Interviewer: The target is dCTP deaminase, an enzyme that removes an amino group from the nucleotide dCTP. Two sequences set the scene.
Target: MALSDRDIIRAINKREIAIEPFNLENLTPNGYDLTVKEIKIGERTGEEAVEKTRIPKSEWFVISTQEVIKLGLDYAGEIWIRSTYARRGVFGSFGVVDAGFEGELTLPFFNSHSPLELKKGDKIVQVVFKKLDSTAFSSYKEKSGKFMHQRGITLD
Starting binder: HKPLSKRELFRRQKRQLNQAYLQAFDQILKEHDDDDDDDDDDEELDKQLDALNKMFRQMFRQMKQLMNQ

The two are predicted to dock like this:
């Protein structure tokens, strides 16, 4: 079952999940909006999104999020593109945020339809939190250390 | 040594306000759980949480308006 806004806050206060920094304005009825930090366009090396960045039509781009997400072993996350961007023909291919993950997210997109402007702080995806029926094995922290505590755009 | 910029002060105040929200939310839940033998009290809990959300969202709007002046 997905966590409602009430459940998300309750889980944060119990330190079962973390969203850092937490911003009430980003909380939705059943999720939390995540914001752009860095943008990498196409196959170029990563570029900081300090100002408005124009992403051409038919272009791959990747972002990192400003928020650090931490999930206890009883929670997983699912990333969904916000409808504002989906309706403009922006596609995302997102993975699940596994139980025990801690870090900023690296999220890949394809801008199919028309030029897009993005900047640091724009809300682009929503995370939906799900409580697992059983506690995940703690071995994820040991096996997934490569992406644990990641910051910025990480592709390897 | 150097005084905080207007933007840095705004970020600190915003962070403090969000922390206050989480603490107030937690306090309301704790008080409700201590007295709760009956699920019918959920209507009062929902009313209190809704009022808290409205109050804090209004404070964020006012803070943003001051930042944009």
């Amino acid at each position: 079952m997905a966590l409602s806004d009430r459940d998300i806050i309750r889980a944060i206060n119990k330190r079962e999940i973390a969203i850092e920094p937490f911003n009430l304005e980003n909380l939705t009825p059943n999720g939390y909006d995540l914001t752009v930090k860095e943008i990498k366009i196409g196959e170029r090396t990563g570029e900081e999104a300090v100002e408005k960045t124009r992403i051409p039509k038919s272009e791959w781009f990747v972002i990192s999020t400003q928020e650090v997400i931490k999930l206890g072993l009883d929670y997983a996350g699912e990333i969904w593109i916000r409808s504002t961007y989906a309706r403009r023909g922006v596609f995302g291919s997102f993975g699940v945020v596994d139980a025990g993950f801690e870090g900023e997210l690296t999220l890949p997109f394809f801008n199919s339809h028309s030029p897009l402007e993005l900047k640091k702080g724009d809300k682009i995806v929503q995370v939906v939190f799900k409580k697992l029926d059983s506690t995940a094995f703690s071995s994820y922290k040991e096996k997934s250390g490569k992406f644990m505590h990641q910051r910025g755009i990480t592709l390897d | 040594h150097k005084p905080l910029s207007k933007r840095e002060l705004f970020r600190r105040q915003k962070r403090q306000l969000n922390q206050a929200y989480l603490q107030a939310f937690d306090q309301i839940l704790k008080e409700h759980d201590d007295d709760d033998d009956d699920d019918d009290d959920d209507e009062e809990l929902d009313k209190q949480l809704d009022a808290l959300n409205k109050m804090f969202r209004q404070m964020f709007r006012q803070m943003k308006q001051l930042m944009n002046q």
Where does the binder sit?

Designer: The binder is a 69-residue minibinder with two helices joined by an acidic loop. Both helices face a patch of the target made of Arg6, Ile9, Arg10, Ile12, Asn13, Leu24 and Glu25 from its helices, and Phe22, Asn23 and Leu27 from its loops. So the patch is greasy in the middle, with charged and polar residues around it. All the structures and binding outcomes discussed here are computed predictions; none has been measured.

Interviewer: The first step joins two edits, Phe25Met and Arg57Leu. What do the old residues do?

Designer: Binder Phe25, on helix 1, rests against target Arg6 and Ile9. Binder Arg57, on helix 2, lies against target Leu24, and its side chain hydrogen-bonds to the backbone of Leu27. With both edits in place, the variant underperforms the starting design in silico, so neither is kept. The model settles on no reliable placement, so new contacts can't be read. Leucine can't make arginine's hydrogen bond, which may contribute, but the pair doesn't show which edit matters.

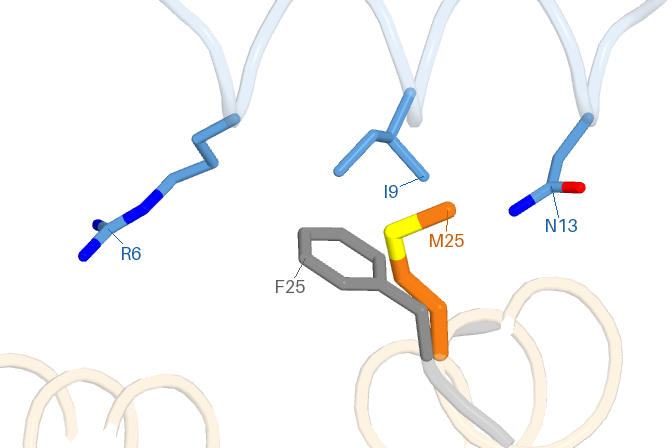
Close-up of Phe25Met laid onto the earlier design's pose, with the old side chain in gray, the new one in orange and target Arg6, Ile9 and Asn13 in blue. Each close-up shows one of several predicted models, with close polar atoms joined by dashes; only those that persist from model to model count as bonds in the text.

Interviewer: Next, from the same starting design, come Phe25Leu and Asp46Lys. What is at stake?

Designer: Phe25 is the same aromatic contact with target Arg6 and Ile9. Binder Asp46, on helix 2, forms a salt bridge with target Arg6. This variant underperforms by a wide margin in silico, and the starting design stays the reference. Again the predicted pose is too uncertain to give contacts. A likely factor is charge: Lys46 would put a positive side chain where a negative one had paired with Arg6. The loss of the aromatic ring could matter too.

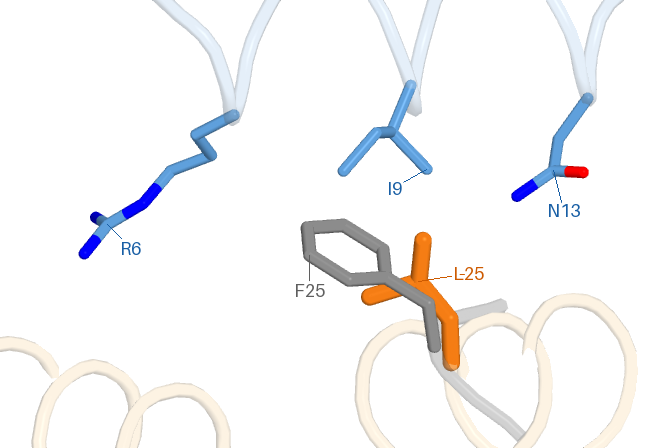
Close-up of Phe25Leu laid onto the earlier design's pose, with target Arg6, Ile9 and Asn13.

Interviewer: Then a single edit, Lys14Arg. What does Lys14 touch?

Designer: Very little. It sits on helix 1 at the margin of the interface, just within reach of target Asn23 and Glu25. In silico the edit performs on a par with the best design so far, and it isn't carried forward. Arg14 makes the same marginal contacts, and both side chains are positively charged, which probably explains the even result.

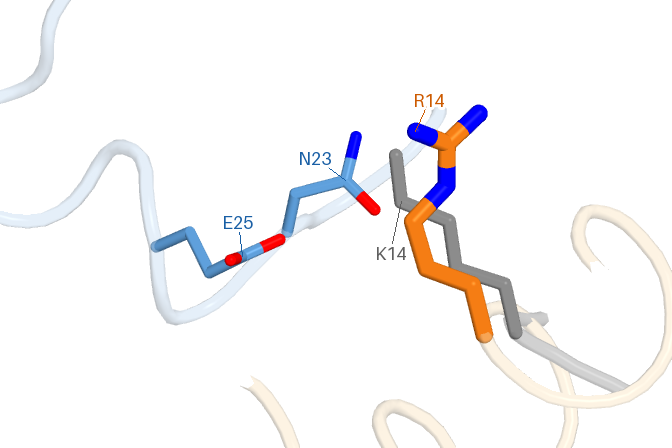
Close-up of Lys14Arg, with target Asn23 and Glu25.

Interviewer: The following step pairs Tyr21Phe with Lys64Arg. Where are those two?

Designer: Binder Tyr21 is on helix 1, against target Ile9, Phe22 and Leu24. Binder Lys64 is on helix 2, in a salt bridge with target Glu25. Together the edits far outperform the starting design in silico, so both are kept. Phe21 still rests against Ile9 and Leu24, Arg64 keeps the salt bridge, and the unedited binder Arg57 gains a side-chain hydrogen bond to the backbone of target Leu24. Dropping a polar hydroxyl among greasy neighbors plausibly helps, though the two edits aren't separated.

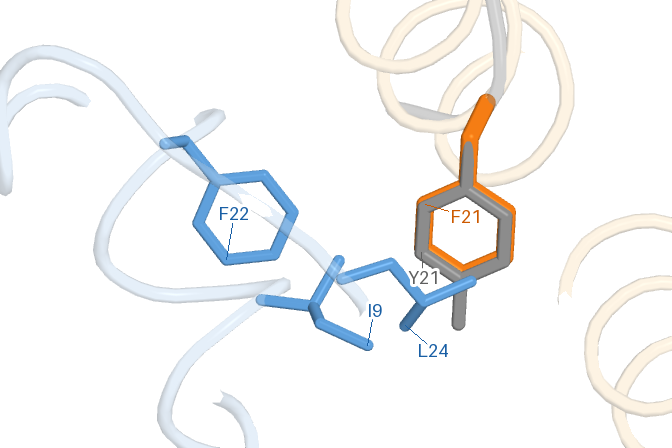
Close-up of Tyr21Phe, with target Ile9, Phe22 and Leu24.

Interviewer: With Phe21 and Arg64 in place, the next edit is Leu29Asp. What is Leu29 doing?

Designer: It sits further along helix 1 and makes only slight contact with target Arg10. The aspartate version outperforms the best design so far in silico and replaces it. Asp29 now lies against Arg10 and forms a salt bridge with it. Since this edit stands alone, the gain belongs to it, and the likely reason is simple: a negative charge suits a positive neighbor better than a greasy side chain does.

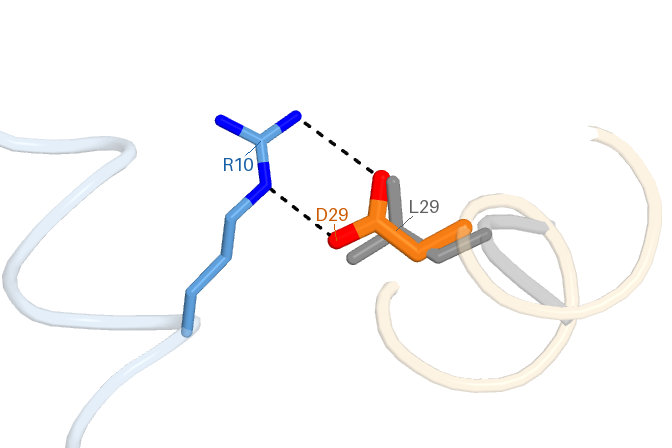
Close-up of Leu29Asp, with target Arg10.

Interviewer: Building on Asp29, the next step combines Asp26His and Phe56Leu. What do they replace?

Designer: Binder Asp26, on helix 1, rests against target Asn13. Binder Phe56, on helix 2, only grazes target Leu24. The double variant underperforms in silico and is set aside. Yet His26 still rests against Asn13, Leu56 still grazes Leu24, and binder Lys14 even picks up a salt bridge with target Glu25. The listed contacts don't explain the drop, and the step can't say which edit causes it.

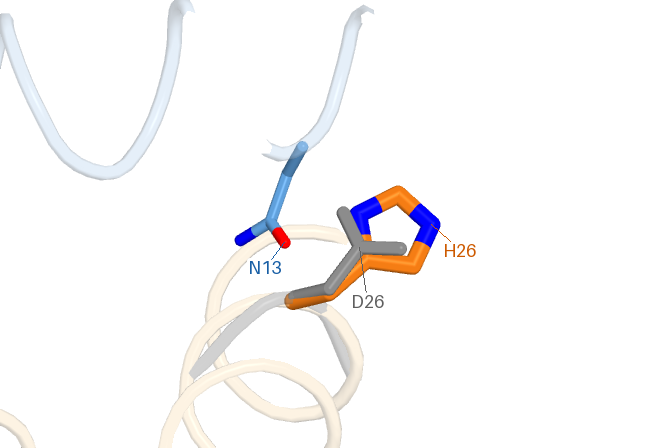
Close-up of Asp26His, with target Asn13.

Interviewer: Three edits come next: Arg12Tyr, Asp50Asn and Asn53Asp. Are any of them at the interface?

Designer: Only at its fringe. Binder Arg12 has no lasting contact with the target, Asp50 comes near target Arg6, and Asn53 comes near target Leu24. The triple variant neither outperforms nor underperforms in silico, so the best design so far stands. Asn50 does gain a hydrogen bond to Arg6, while the other two positions look as before. Perhaps that bond only makes up for the lost negative charge near Arg6.

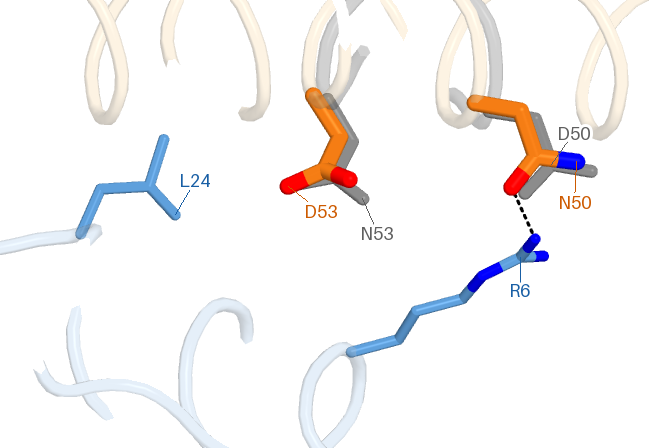
Close-up of Asp50Asn and Asn53Asp, with target Arg6 and Leu24.

Interviewer: Now Leu22Tyr, on its own. What does Leu22 contribute?

Designer: Binder Leu22 is in the middle of helix 1's contact face. Its side chain rests against target Ile12 and Phe22, and its backbone hydrogen-bonds to target Asn13. Changed to tyrosine, the design falls far behind in silico, and leucine stays. Tyr22 still meets Ile12 and Phe22, but the backbone hydrogen bond to Asn13 is gone. The larger side chain probably fits poorly in this space.

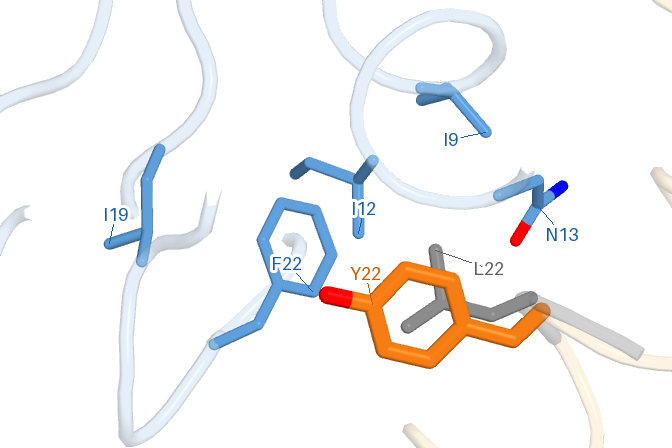
Close-up of Leu22Tyr, with target Ile9, Ile12, Asn13, Ile19 and Phe22.

Interviewer: Lys14Arg returns, this time with Asp50Asn. What is the starting point?

Designer: Binder Lys14 is still marginal to target Asn23 and Glu25, and Asp50 is still close to target Arg6. The pair comes out level with the best design so far in silico and isn't adopted. Arg14 now reaches only Asn23, Asn50 hydrogen-bonds to Arg6, and the unedited binder Asn18 gains a hydrogen bond to Asn23. Those extra bonds bring no predicted benefit, and the contacts alone don't say why.

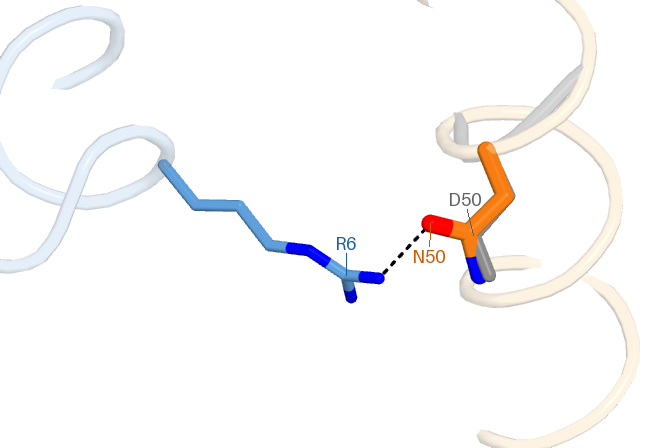
Close-up of Asp50Asn, with target Arg6.

Interviewer: Helix 2 takes three edits next: Met59Lys, Phe60Leu and Arg61Lys. What are the old contacts?

Designer: Binder Phe60 is the main one, resting against target Leu24 and Glu25. Arg61 only skirts Glu25, and Met59 has no steady contact. The triple variant outperforms the best design so far in silico, and all three edits are carried forward. Leu60 keeps both of Phe60's contacts, Lys61 stays at the edge of Glu25, and Lys59 remains free of the target. With the contacts unchanged, the source of the gain is unclear, and it can't be assigned to one edit.

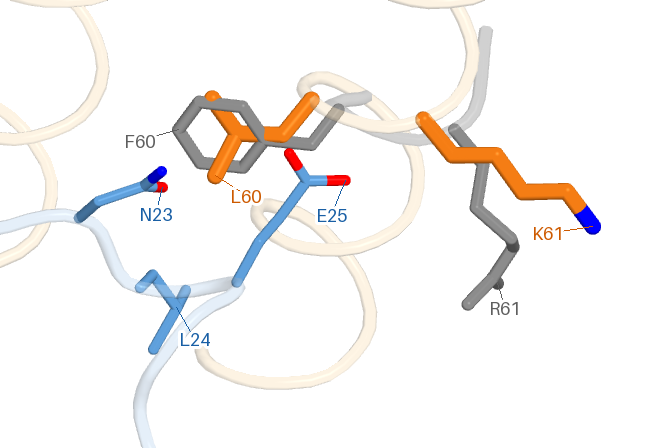
Close-up of Phe60Leu and Arg61Lys, with target Asn23, Leu24 and Glu25.

Interviewer: From that updated design, the next step makes Asp26Lys and Asp29Phe. What do the two aspartates do?

Designer: Binder Asp26 rests against target Asn13, and binder Asp29 holds its salt bridge with target Arg10. Replacing both makes the design underperform heavily in silico, so the aspartates remain. Lys26 still meets Asn13 and Phe29 lies against Arg10, but the salt bridge is lost. New bonds appear elsewhere: binder Lys14 pairs with target Glu25, and Asn18 hydrogen-bonds to Asn23 and to the backbone of Phe22. They don't rescue the design. Losing negative charge near Arg10 is a likely cause, though Lys26 may share the blame.

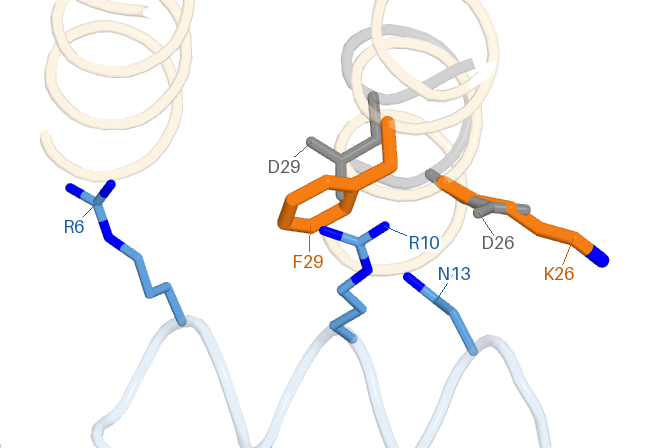
Close-up of Asp29Phe and Asp26Lys, with target Arg6, Arg10 and Asn13.

Interviewer: Arg7Glu reverses a charge. Does Arg7 meet the target?

Designer: No, this helix 1 residue has no steady target contact. The edit makes no real difference in silico, and arginine is retained. Glu7 doesn't touch the target either, so even a full change of charge probably matters little at this distance.

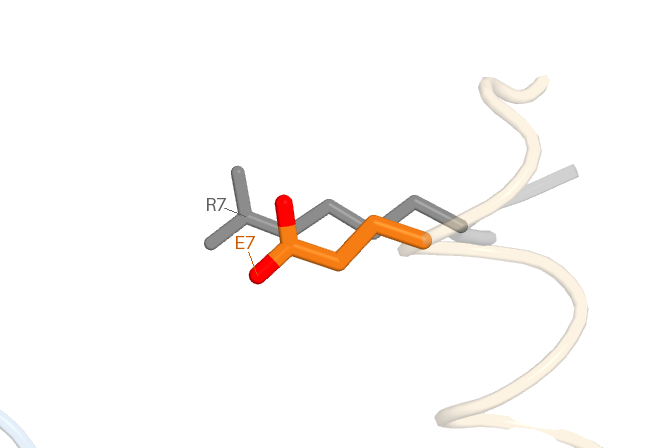
Close-up of Arg7Glu, with no target residue near enough to be drawn.

Interviewer: Lys14Arg is tried alone again, in the updated design. Has its setting changed?

Designer: Slightly: binder Lys14 now only brushes target Asn23. The arginine version again ties with the best design so far in silico, and lysine stays. Arg14 brushes Asn23 in the same way, in keeping with a swap that preserves charge at the margin.

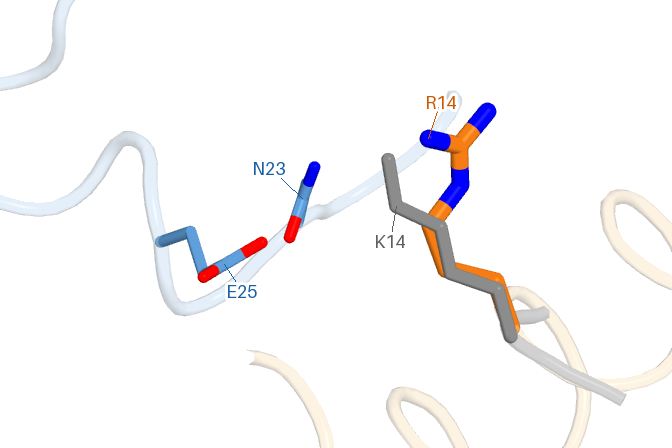
Close-up of Lys14Arg in the updated design, with target Asn23 and Glu25.

Interviewer: Two aromatic positions change together next: Phe21Trp and Phe25Ala. What do they hold?

Designer: Binder Phe21 rests against target Ile9, Phe22 and Leu24, while Phe25 covers Arg6, Ile9 and Arg10. The double variant trails far behind in silico, and both phenylalanines stay. No dependable pose comes out, so there are no new contacts to compare. Alanine is probably too small to replace Phe25's contacts, and tryptophan may be too bulky at 21, but the step doesn't separate the two.

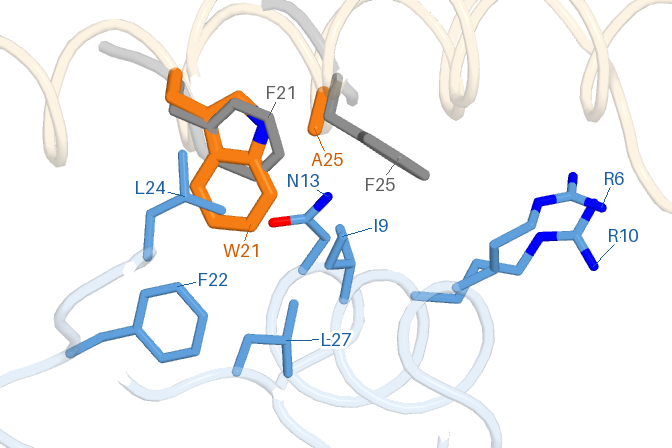
Close-up of Phe21Trp and Phe25Ala, with target Arg6, Ile9, Arg10, Asn13, Phe22, Leu24 and Leu27.

Interviewer: Next are Lys14Arg, Asp35Ala and Asn53Asp. What do these touch?

Designer: Binder Lys14 brushes target Asn23, Asn53 brushes target Leu24, and Asp35, in the loop, has no steady contact. In silico the result is a draw, so nothing is carried forward. All three positions relate to the target just as before, which fits the flat outcome.

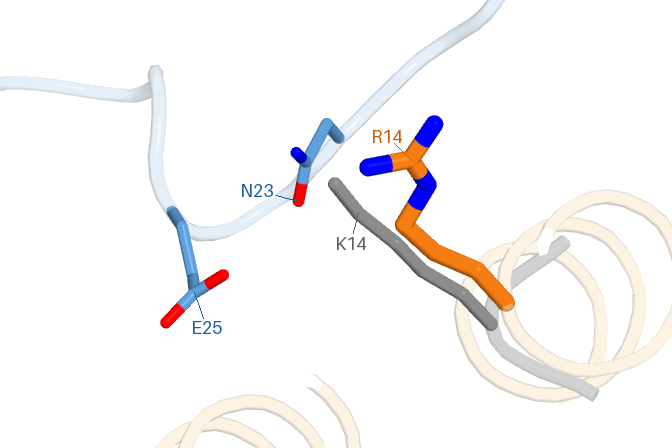
Close-up of Lys14Arg, with target Asn23 and Glu25.

Interviewer: Then Lys14Ala with Asp42Ala. What is removed here?

Designer: Binder Lys14's light contact with target Asn23 is at stake; Asp42, on helix 2, has no steady contact. The pair performs about as well as the best design so far in silico, and the original residues stay. Ala14 no longer reaches the target, and Ala42 doesn't either. The lysine's marginal contact probably contributes little.

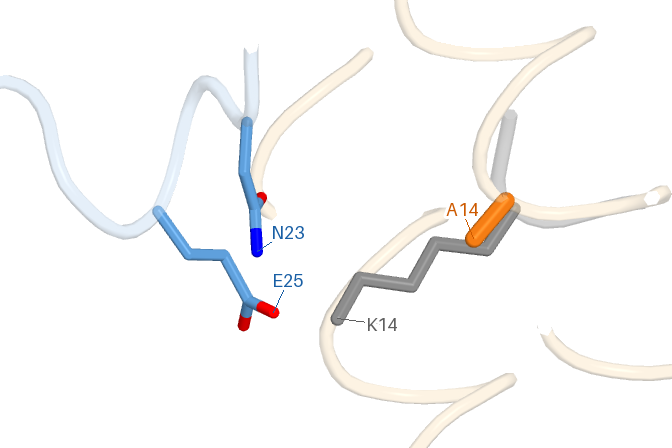
Close-up of Lys14Ala, with target Asn23 and Glu25.

Interviewer: And Phe21Ile, Leu22Ile and Asp26Gln together?

Designer: All three are on helix 1. Binder Phe21 meets target Ile9, Phe22 and Leu24; Leu22 meets Ile12 and Phe22 and makes its backbone hydrogen bond to Asn13; Asp26 rests against Asn13. The triple variant underperforms severely in silico and is dropped. No trustworthy pose emerges. Isoleucine lacks phenylalanine's aromatic ring, which may hurt at 21, but the three effects can't be told apart.

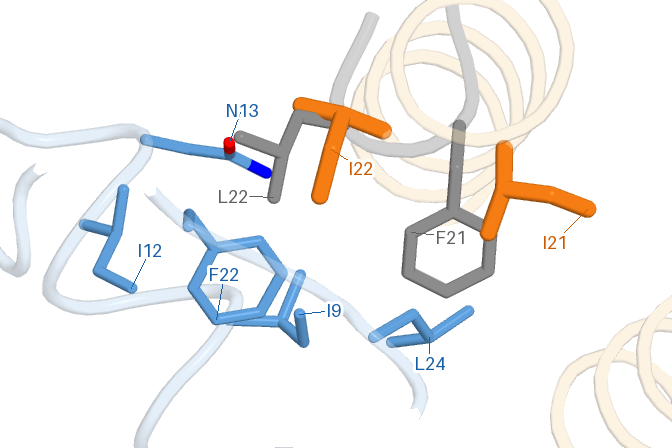
Close-up of Leu22Ile and Phe21Ile, with target Ile9, Ile12, Asn13, Phe22 and Leu24.

Interviewer: Which design stands at the end?

Designer: The one carrying Tyr21Phe, Leu29Asp, Met59Lys, Phe60Leu, Arg61Lys and Lys64Arg. It far outperforms the starting design in silico, and its interface is predicted with confidence.
Best design: HKPLSKRELFRRQKRQLNQAFLQAFDQIDKEHDDDDDDDDDDEELDKQLDALNKMFRQKLKQMRQLMNQ

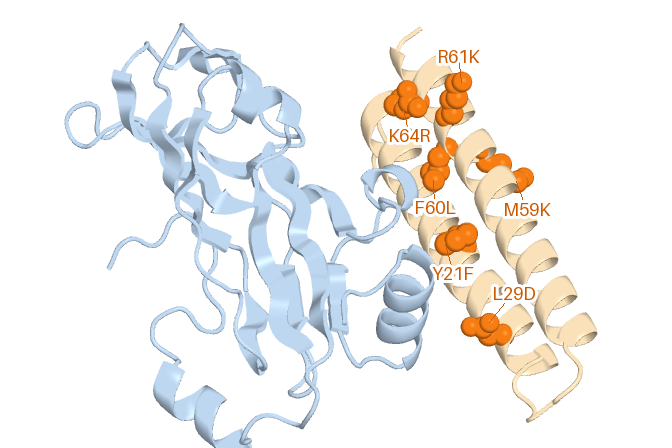
The whole final complex, with the target in pale blue, the binder in pale orange and the side chains that differ from the start as orange spheres.

Interviewer: So what does this target want from a binder?

Designer: The predictions favor a greasy helix 1 face with charges placed around it. Position 21 favors phenylalanine against target Ile9, Phe22 and Leu24. Position 22 favors leucine, and tyrosine there is clearly disfavored on its own. Position 25 seems to need phenylalanine: methionine, leucine and alanine all sit in losing variants, though always beside other edits.

Negative charge suits the target's arginines. Asp29 pairs with Arg10, the best-supported lesson because that edit is tested alone. Asp46 pairs with Arg6, and reversing its charge is a poor bet, although that edit was never isolated. Asp26, beside Asn13, also looks worth keeping, since histidine, lysine and glutamine appear only in losing combinations.

On helix 2, a positive residue at 64 suits target Glu25, and arginine at 57 can hydrogen-bond to the backbone of Leu24 and Leu27. Leucine works at 60, within a winning trio. Asn18, which no step edits, hydrogen-bonds to the backbone of Leu24.

Positions 7 and 14 tolerate change with little predicted effect, and edits at 12, 35, 42, 50 and 53 look neutral in combination. What to avoid is extra bulk at 22, loss of the aromatic ring at 21 or 25, and loss of the negative charges facing Arg6 and Arg10.